Reading an antibody interface, one candidate at a time

The target is a halobacterial output domain-containing protein from Haloferax, or possibly one domain of it. Its site combines an arginine-bearing strand and loop with a largely acidic stretch of helix and loop.

Target sequence: MNTATFPSKPDVERRLRPGRDVLTKTIVDLAMELDVDPRAQSKRLQDVIDLDALYALVKDPDEPETDIQVSFRIWDITYVVTPTSVAATKLH

The binder is an antibody Fv, starting from: VH: EVKLLESGPGLVQPSQTLSLTCTVSGFSLTSYDVSWVRQPPGKGLEWIAAIRWDGDKYYNSALKSRLSINRDTSKSQVFLKMNSLQTEDTAIYFCTRSHSSLNFQYWGPGTMVTVSS VL: DIQMTQSPPSLSASLGDKVTITCQASQDIDDYLAWYQQKPGKAPRQLIRYADSLSLGTPSRFSGSGSGRDFSFSISNVASEDIASYYCLQYYSGATFGAGTKLEIK

The predicted pose of the binder on its target:
């Protein structure tokens, strides 16, 4: 098969700006764009992923030799976070 | 499915008060913000007022003295009142959904309001 | 209040062209800028938010760039369905639309 490394187009994506609070806000905002209010969900973001660890892995967007990608699923949304972007795709 | 639908009187006379209703479905008014945006015939778009998920209200500064925005979250309705109507208030009035800011994502089809004697 | 200066007010393009529309804010608005398409008789549709990020369902031939005060929006490979008016919106403080750009296909 293929083009196994060819990524799917996400439903929504946004450039990730520096900052721990900005990372969390971006994750929340993309959920809201996909019609999910995290405040109304029983699962909380911190229950599924260690946000401090996530930030530590992606916080240096100016180090282009790293190809780090972190993915996780919450609220029937699959997130992919890189040093430069957050992408979200709603499961159906 | 997210939907917004405006309803209003169509034709009103100058000096009267406009009352518009936006009925929403597919989301909760306690989760998202709703704004009113108007467009005079053949002209551009103007934001008028917003009510946030937490009930805070915001108004366009040029129109603020004439505006009131309210909601009934149990009926999924947002209301706009504009008093002292003039002919330049003739426009299509849209309601629109956003979150966090006035980043309007979903729009109703709009309702035409004509202010004429 | 923040003012948005959008240009040009109108433009004509041939099918397959690339077109570019600009907006300038009267003050720094960071990246709080969106682009909307409005076809005649229809509600606006958001194409881009945060200056450069495609909104849900936006084809990739649409793009945006800029931050601070100067912003650009481009359509590559213009198609007949792109006949519309286009508006920028700042949402840094309150909300202000640009005056719009009417795109026609010649």
């Amino acid at each position: 098969m293929n083009t196994a490394t060819f990524p799917s187009k996400p439903d929504v994506e946004r450039r990730l700006r520096p900052g721990r609070d900005v990372l969390t806000k971006t994750i929340v905002d993309l959920a809201m764009e996909l019609d999910v209010d995290p405040r109304a969900q029983s699962k909380r973001l911190q229950d599924v992923i260690d946000l401090d660890a996530l930030y530590a892995l992606v916080k240096d967007p100016d180090e282009p030799e790293t190809d780090i990608q972190v993915s996780f699923r919450i609220w029937d949304i699959t997130y992919v976070v890189t040093p430069t972007s957050v992408a979200a795709t709603k499961l159906h | 499915e997210v939907k917004l639908l405006e309803s209003g009187p169509g034709l009103v006379q100058p000096s009267q008060t406009l009352s518009l209703t936006c009925t929403v479905s597919g989301f909760s008014l306690t989760s998202y913000d709703v704004s009113w945006v108007r467009q005079p015939p053949g002209k551009g778009l103007e934001w008028i007022a917003a009510i946030r998920w937490d009930g805070d209200k915001y108004y366009n500064s040029a129109l603020k003295s004439r505006l009131s925005i309210n909601r009934d979250t149990s009926k999924s309705q947002v209301f706009l009142k504009m008093n002292s109507l003039q002919t330049e208030d003739t426009a299509i009035y849209f309601c629109t959904r956003s979150h966090s800011s006035l980043n309007f994502q979903y729009w109703g089809p709009g309702t035409m309001v004509t202010v004429s004697s | 209040d923040i003012q948005m200066t959008q240009s040009p007010p109108s433009l004509s393009a041939s099918l397959g062209d690339k077109v570019t529309i600009t907006c300038q804010a009267s003050q720094d608005i960071d990246d709080y800028l969106a682009w909307y398409q409005q076809k005649p008789g229809k509600a606006p549709r958001q194409l881009i938010r945060y200056a450069d990020s495609l909104s849900l369902g936006t084809p990739s031939r649409f793009s945006g760039s800029g931050s601070g005060r100067d912003f650009s929006f481009s359509i590559s490979n213009v198609a007949s369905e792109d006949i519309a008016s286009y508006y920028c919106l700042q949402y840094y403080s309150g909300a202000t639309f640009g005056a719009g750009t009417k795109l026609e296909i010649k």

Numbering is sequential along each chain, not by an antibody scheme. All structures and binding effects here are computed rather than measured, and could be mistaken. Each candidate is compared with its parent, the best design so far.

What is the binding outcome of heavy-chain Y32L with light-chain L56P? Prediction: a large reduction. In the parent, heavy-chain Tyr32 rests against target Met32 and hydrogen-bonds to the backbone of target Met32 and Val36, bonds a leucine side chain cannot make. Light-chain Leu56 lies against target Asp11 and Val12. The candidate cannot be placed reliably on the target, so its contacts are unknown.

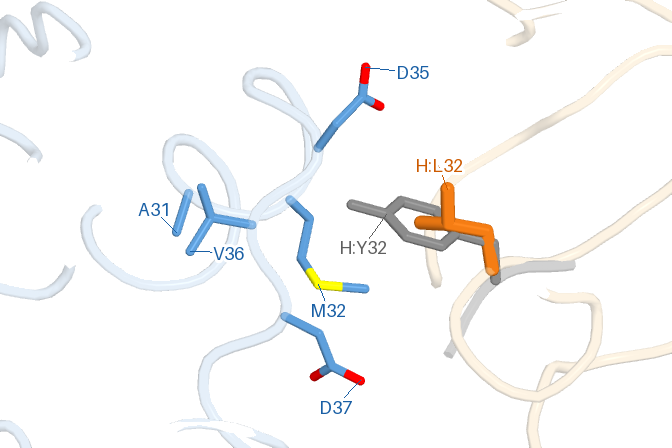
Heavy-chain Y32L near target Met32 and Val36, with the old side chain gray, the new one orange and target residues blue. Each close-up shows one of several predicted models, with close polar atoms joined by dashes; the text goes by what most predictions agree on, which may be fewer bonds.

Would heavy-chain H99Y with light-chain D30Q outcompete the parent? Prediction: no, plausibly it would lose badly. Heavy-chain His99 nestles against target Asp29, Met32 and Glu33, while light-chain Asp30 forms a salt bridge with target Arg17. No dependable complex emerges; tyrosine may crowd the helix, and glutamine gives up the charge.

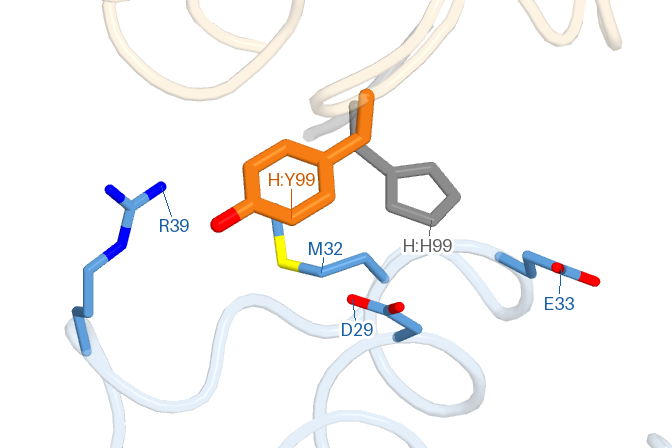
Heavy-chain H99Y near target Asp29, Met32 and Glu33.

Does heavy-chain S31G/Y32R with light-chain D52E/S53V favor or disfavor binding? Prediction: it strongly disfavors binding. The mutations remove the heavy-chain Tyr32 ring and the heavy-chain Ser31 hydroxyl that bonds to target Asp37, and lengthen light-chain Asp52, a partner of target Arg15. With the new arrangement uncertain, blame cannot be divided.

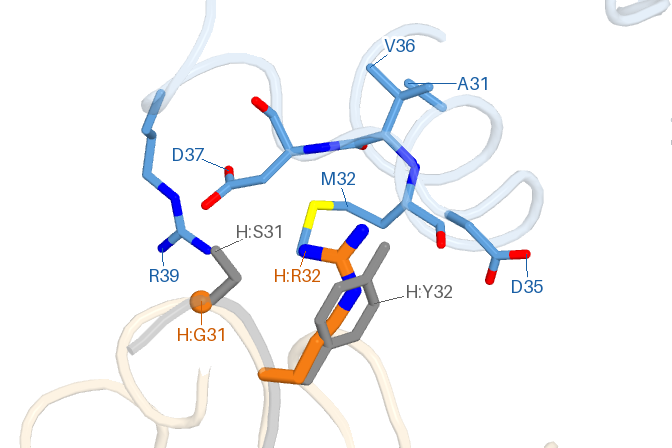
Heavy-chain S31G/Y32R overlaid on the parent's pose, near target Met32 and Asp37.

Suppose heavy-chain Y32I and light-chain D30E/D31N/L56A are introduced: what happens to binding? Prediction: it probably weakens greatly. No clear binding mode appears. Isoleucine lacks tyrosine's hydroxyl, and neutralizing light-chain Asp31 would forfeit salt bridges to target Arg15 and Arg17.

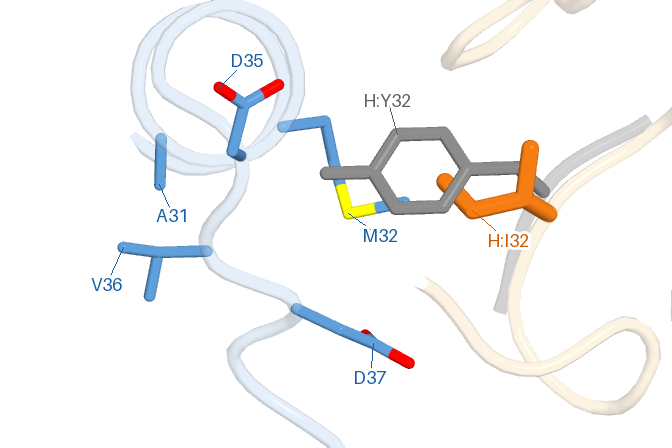
Heavy-chain Y32I overlaid on the parent's pose, near target Met32 and Val36.

What is the binding outcome of heavy-chain Y32F/W53E? Prediction: a reduction. Heavy-chain Phe32 still meets target Met32, but the backbone hydrogen bonds vanish with the hydroxyl. Heavy-chain Glu53 only grazes target Arg39, where tryptophan had leaned, so opposite charges do not guarantee a salt bridge. Heavy-chain His99 also loses part of its hold on the helix.

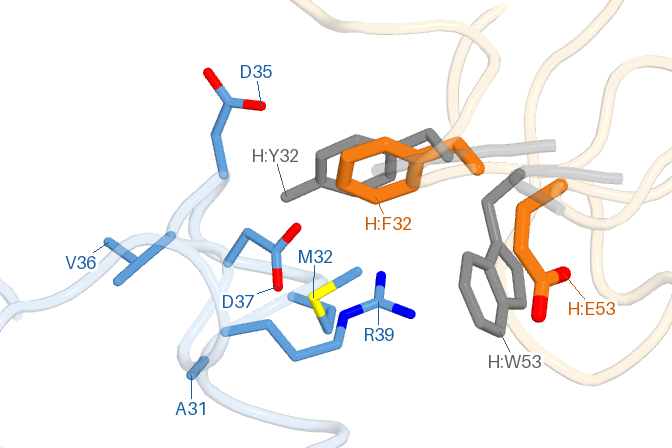
Heavy-chain Y32F/W53E near target Met32, Val36 and Arg39.

Would light-chain R49W/L54W outcompete the parent? Prediction: no, it would likely fall far behind. Light-chain Arg49, a framework residue, pairs with target Glu33 and bonds to the backbone of target Glu13, whereas light-chain Leu54 has no lasting contact. The candidate's placement is unresolved, but trading a paired charge for bulk is a plausible cost.

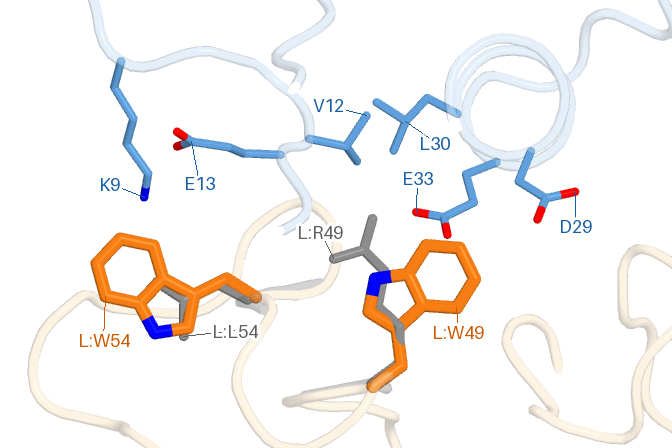
Light-chain R49W/L54W overlaid on the parent's pose, near target Glu13 and Glu33.

Does heavy-chain S31Y with light-chain S53G favor or disfavor binding? Prediction: it heavily disfavors binding. Heavy-chain Ser31 fits against target Asp37, while light-chain Ser53 merely brushes the target strand. Tyrosine may be too large and glycine may loosen its loop, though no trustworthy structure supports either explanation.

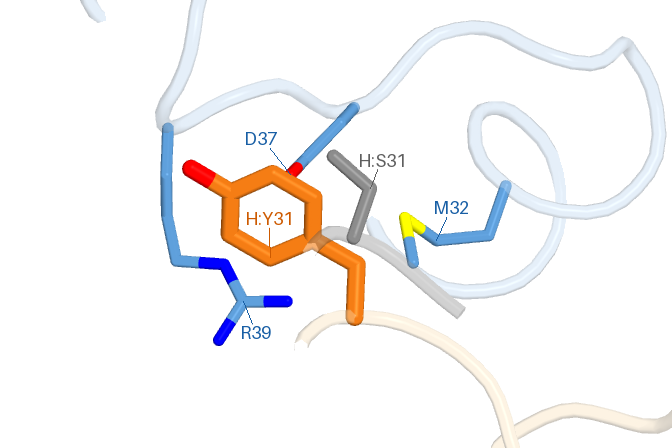
Heavy-chain S31Y near target Met32, Asp37 and Arg39.

Suppose the binder takes heavy-chain S100K and light-chain D30Q: what happens? Prediction: binding probably weakens sharply. Heavy-chain Ser100 hydrogen-bonds to target Asp29, and lysine might seem to suit that acid, yet the candidate finds no convincing position. Nearby target Lys25 could repel it, and light-chain Gln30 cannot keep the salt bridge to target Arg17.

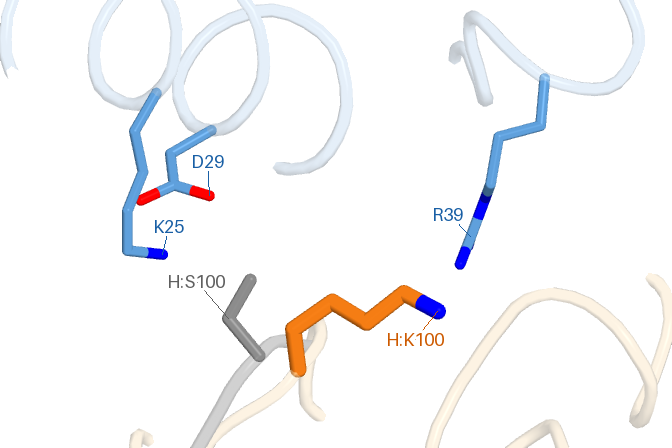
Heavy-chain S100K overlaid on the parent's pose, near target Lys25 and Asp29.

What is the binding outcome of heavy-chain Y32Q with light-chain D30W/Y50K/D52Y? Prediction: a large reduction. Besides losing heavy-chain Tyr32, the binder sheds acids paired with target Arg15 and Arg17, and puts a positive charge where light-chain Tyr50 lay against target Arg14. The new contacts are uncertain, but the charges look poorly matched.

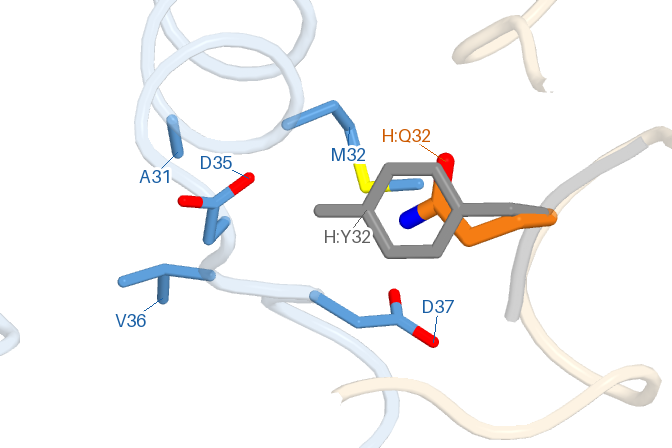
Heavy-chain Y32Q overlaid on the parent's pose, near target Met32 and Val36.

Would heavy-chain S31D/Y32H/V34I/W53S outcompete the parent? Prediction: no, plausibly it would lose by a wide margin. Without a reliable complex, the reasons are guesses: heavy-chain Asp31 may repel target Asp37, histidine may not reach tyrosine's backbone partners, and serine offers target Arg39 little surface.

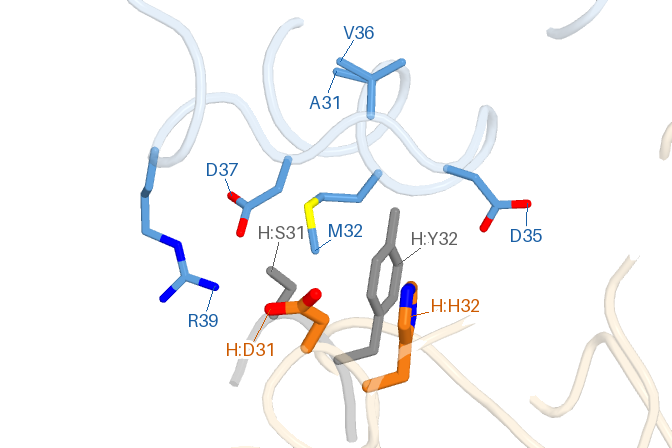
Heavy-chain S31D/Y32H near target Met32, Asp37 and Arg39.

Does light-chain Y32E/S53E favor or disfavor binding? Prediction: it favors binding. Where serine hardly reached the strand, light-chain Glu53 lies along target Arg14 and Arg15, forms salt bridges with both, and bonds to the latter's backbone. Light-chain Glu32 makes no stable contact, whereas its tyrosine skimmed target Arg17. The contacts point toward S53E, though the mutations are not separated here. Both are carried into the new parent.

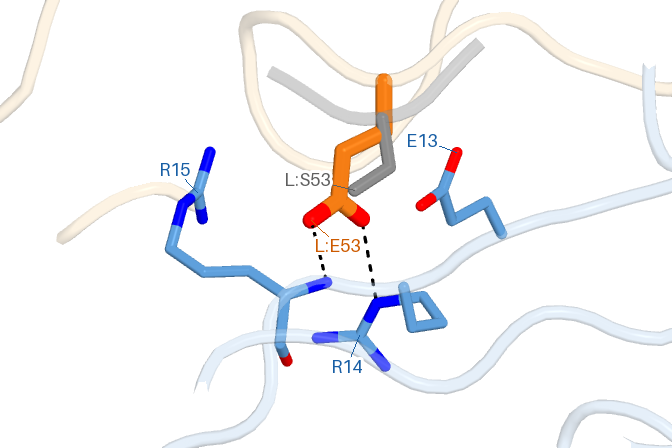
Light-chain S53E near target Glu13, Arg14 and Arg15.

Suppose heavy-chain H99F and light-chain L56R are introduced: what happens to binding? Prediction: it probably weakens. Heavy-chain Phe99 keeps contact with target Met32 but loses target Asp29 and Glu33, including histidine's backbone hydrogen bond. Light-chain Arg56 exchanges contact with target Asp11 and Val12 for a salt bridge to target Asp35, which apparently does not cover the losses.

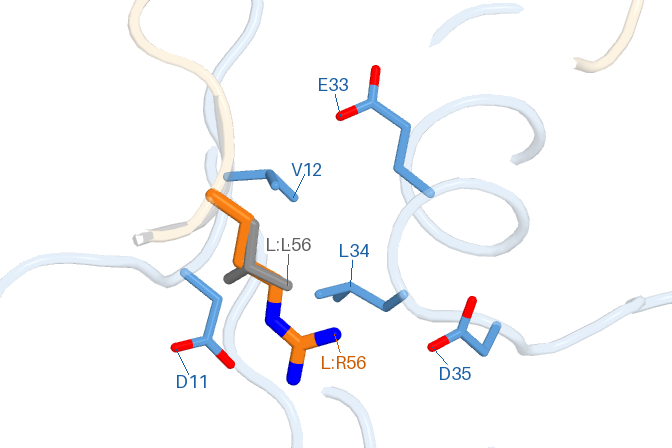
Light-chain L56R near target Val12, Leu34 and Asp35.

What is the binding outcome of heavy-chain T30W with light-chain E53N? Prediction: a large reduction. Light-chain Asn53 still touches target Arg14 and bonds to the backbone of target Arg15, but both salt bridges disappear. Heavy-chain Trp30, like threonine before it, scarcely reaches target Arg39, so the missing charge is the likelier cause.

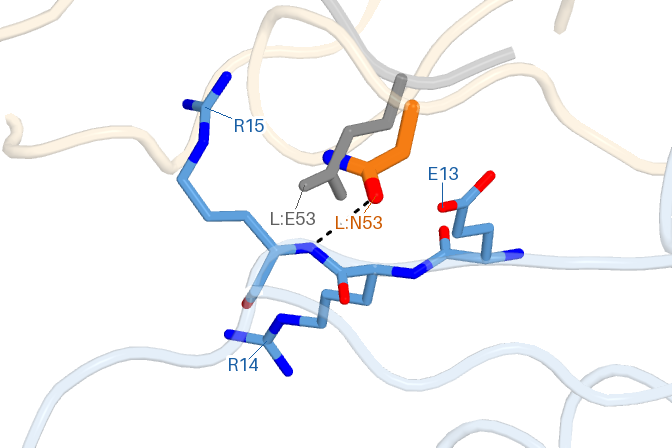
Light-chain E53N near target Arg14 and Arg15.

Would heavy-chain R97P with light-chain D31R outcompete the parent? Prediction: no, plausibly it would lose heavily. Heavy-chain Arg97 pairs with target Asp35, and light-chain Asp31 with target Arg15 and Arg17. The candidate has no well-defined placement; proline removes one charge and may distort its loop, while the new arginine would face like charges.

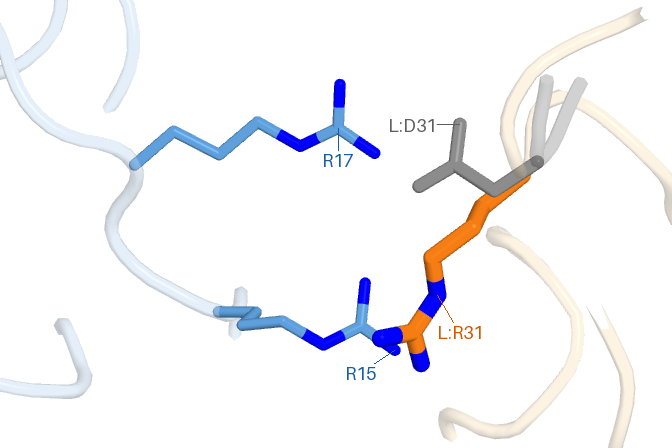
Light-chain D31R overlaid on the parent's pose, near target Arg15 and Arg17.

Does heavy-chain S31R/Y32L/S100Y with light-chain Y50P favor or disfavor binding? Prediction: it strongly disfavors binding. Small serines beside target Asp37 and Asp29 become bulky, and the rings against target Met32 and Arg14 are removed. Any of these could matter, and the modelled complex is too uncertain to say which.

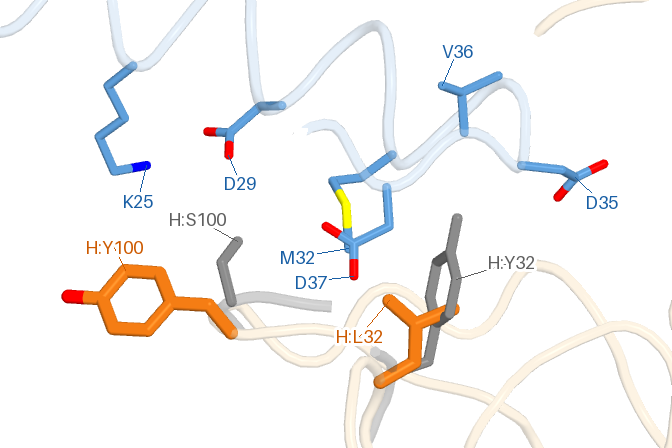
Heavy-chain Y32L/S100Y overlaid on the parent's pose, near target Asp29 and Met32.

Suppose the binder takes heavy-chain R52E/W53R/S100D and light-chain L56R: what happens? Prediction: binding likely improves. Heavy-chain Asp100 gains a salt bridge to target Lys25, despite sitting near target Asp29, which serine only brushed in this parent. Light-chain Arg56 pairs with target Asp35 and keeps leucine's contact with target Val12 and Leu34, hinting that H99F was the liability in their earlier pairing. Heavy-chain Arg53 presses against target Arg39 despite their like charges, and heavy-chain position 52 has no persistent contact before or after. No single mutation can take the credit, and all four pass into the new parent.

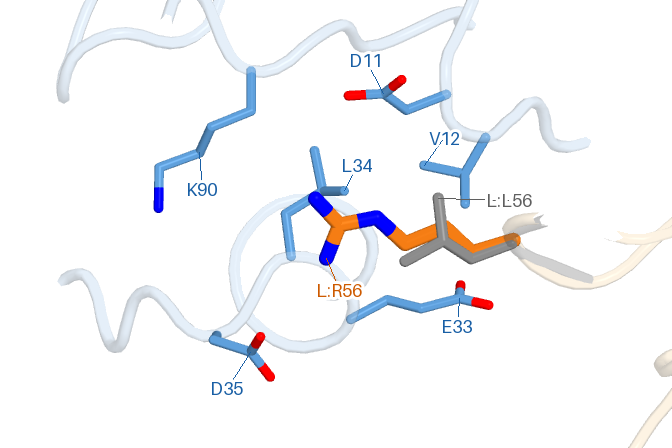
Light-chain L56R near target Val12, Leu34, Asp35 and Lys90.

What is the binding outcome of heavy-chain Y32T/Y106F? Prediction: a large reduction. Heavy-chain Tyr106 hydrogen-bonds to target Asp35, which phenylalanine's side chain cannot do, and threonine is probably too short to reach the backbone of target Met32 and Val36. No credible arrangement emerges to confirm this.

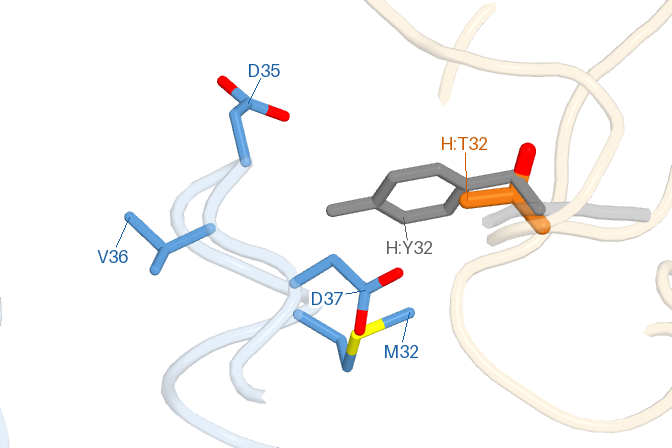
Heavy-chain Y32T overlaid on the parent's pose, near target Met32 and Val36.

Would heavy-chain Y32V/R53S/Y106H with light-chain R49Q outcompete the parent? Prediction: no, it would likely trail far behind. Heavy-chain Val32 loses the backbone bonds and only grazes target Met32, while heavy-chain Ser53 lets go of target Arg39. Heavy-chain His106 retains a hydrogen bond to target Asp35 but not the close fit. Light-chain Gln49 holds target Glu33 by a hydrogen bond instead of a salt bridge and loses the bond to target Glu13.

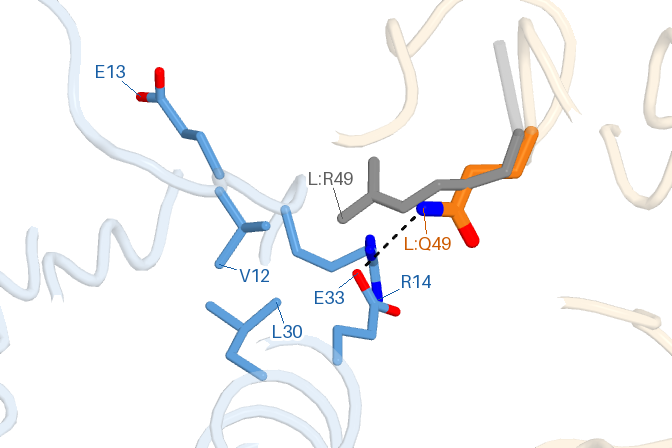
Light-chain R49Q near target Glu13, Arg14 and Glu33.

The best design overall carries heavy-chain R52E/W53R/S100D and light-chain Y32E/S53E/L56R. It is predicted to bind far better than the start, with moderate confidence in its modelled interface.

Final sequence: VH: EVKLLESGPGLVQPSQTLSLTCTVSGFSLTSYDVSWVRQPPGKGLEWIAAIERDGDKYYNSALKSRLSINRDTSKSQVFLKMNSLQTEDTAIYFCTRSHDSLNFQYWGPGTMVTVSS VL: DIQMTQSPPSLSASLGDKVTITCQASQDIDDELAWYQQKPGKAPRQLIRYADELSRGTPSRFSGSGSGRDFSFSISNVASEDIASYYCLQYYSGATFGAGTKLEIK

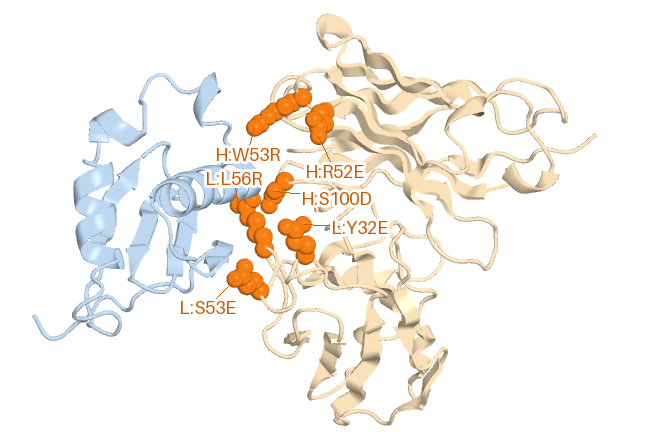
The whole final complex, with the target pale blue, the binder pale orange and side chains that differ from the start as orange spheres.

What does this target want? The predictions favor charge matched patch by patch. Target Arg14, Arg15 and Arg17 suit acids at light-chain positions 30, 31, 52 and 53, with light-chain Tyr50 alongside. Target Glu33 and Asp35 suit arginines at light-chain 49 and heavy-chain 97. Light-chain Arg56 and heavy-chain Asp100 add salt bridges, though they are favored only as part of a group of mutations.

Along the target's helix and loop, the predictions favor rings that also hydrogen-bond, namely heavy-chain Tyr32, His99 and Tyr106, beside a small serine at heavy-chain 31. Every candidate replacing heavy-chain Tyr32 fares worse, although each carries other mutations too. The predictions argue against stripping these rings of their polar groups, enlarging heavy-chain Ser31, and neutralizing or reversing a charge that already has a partner on the target.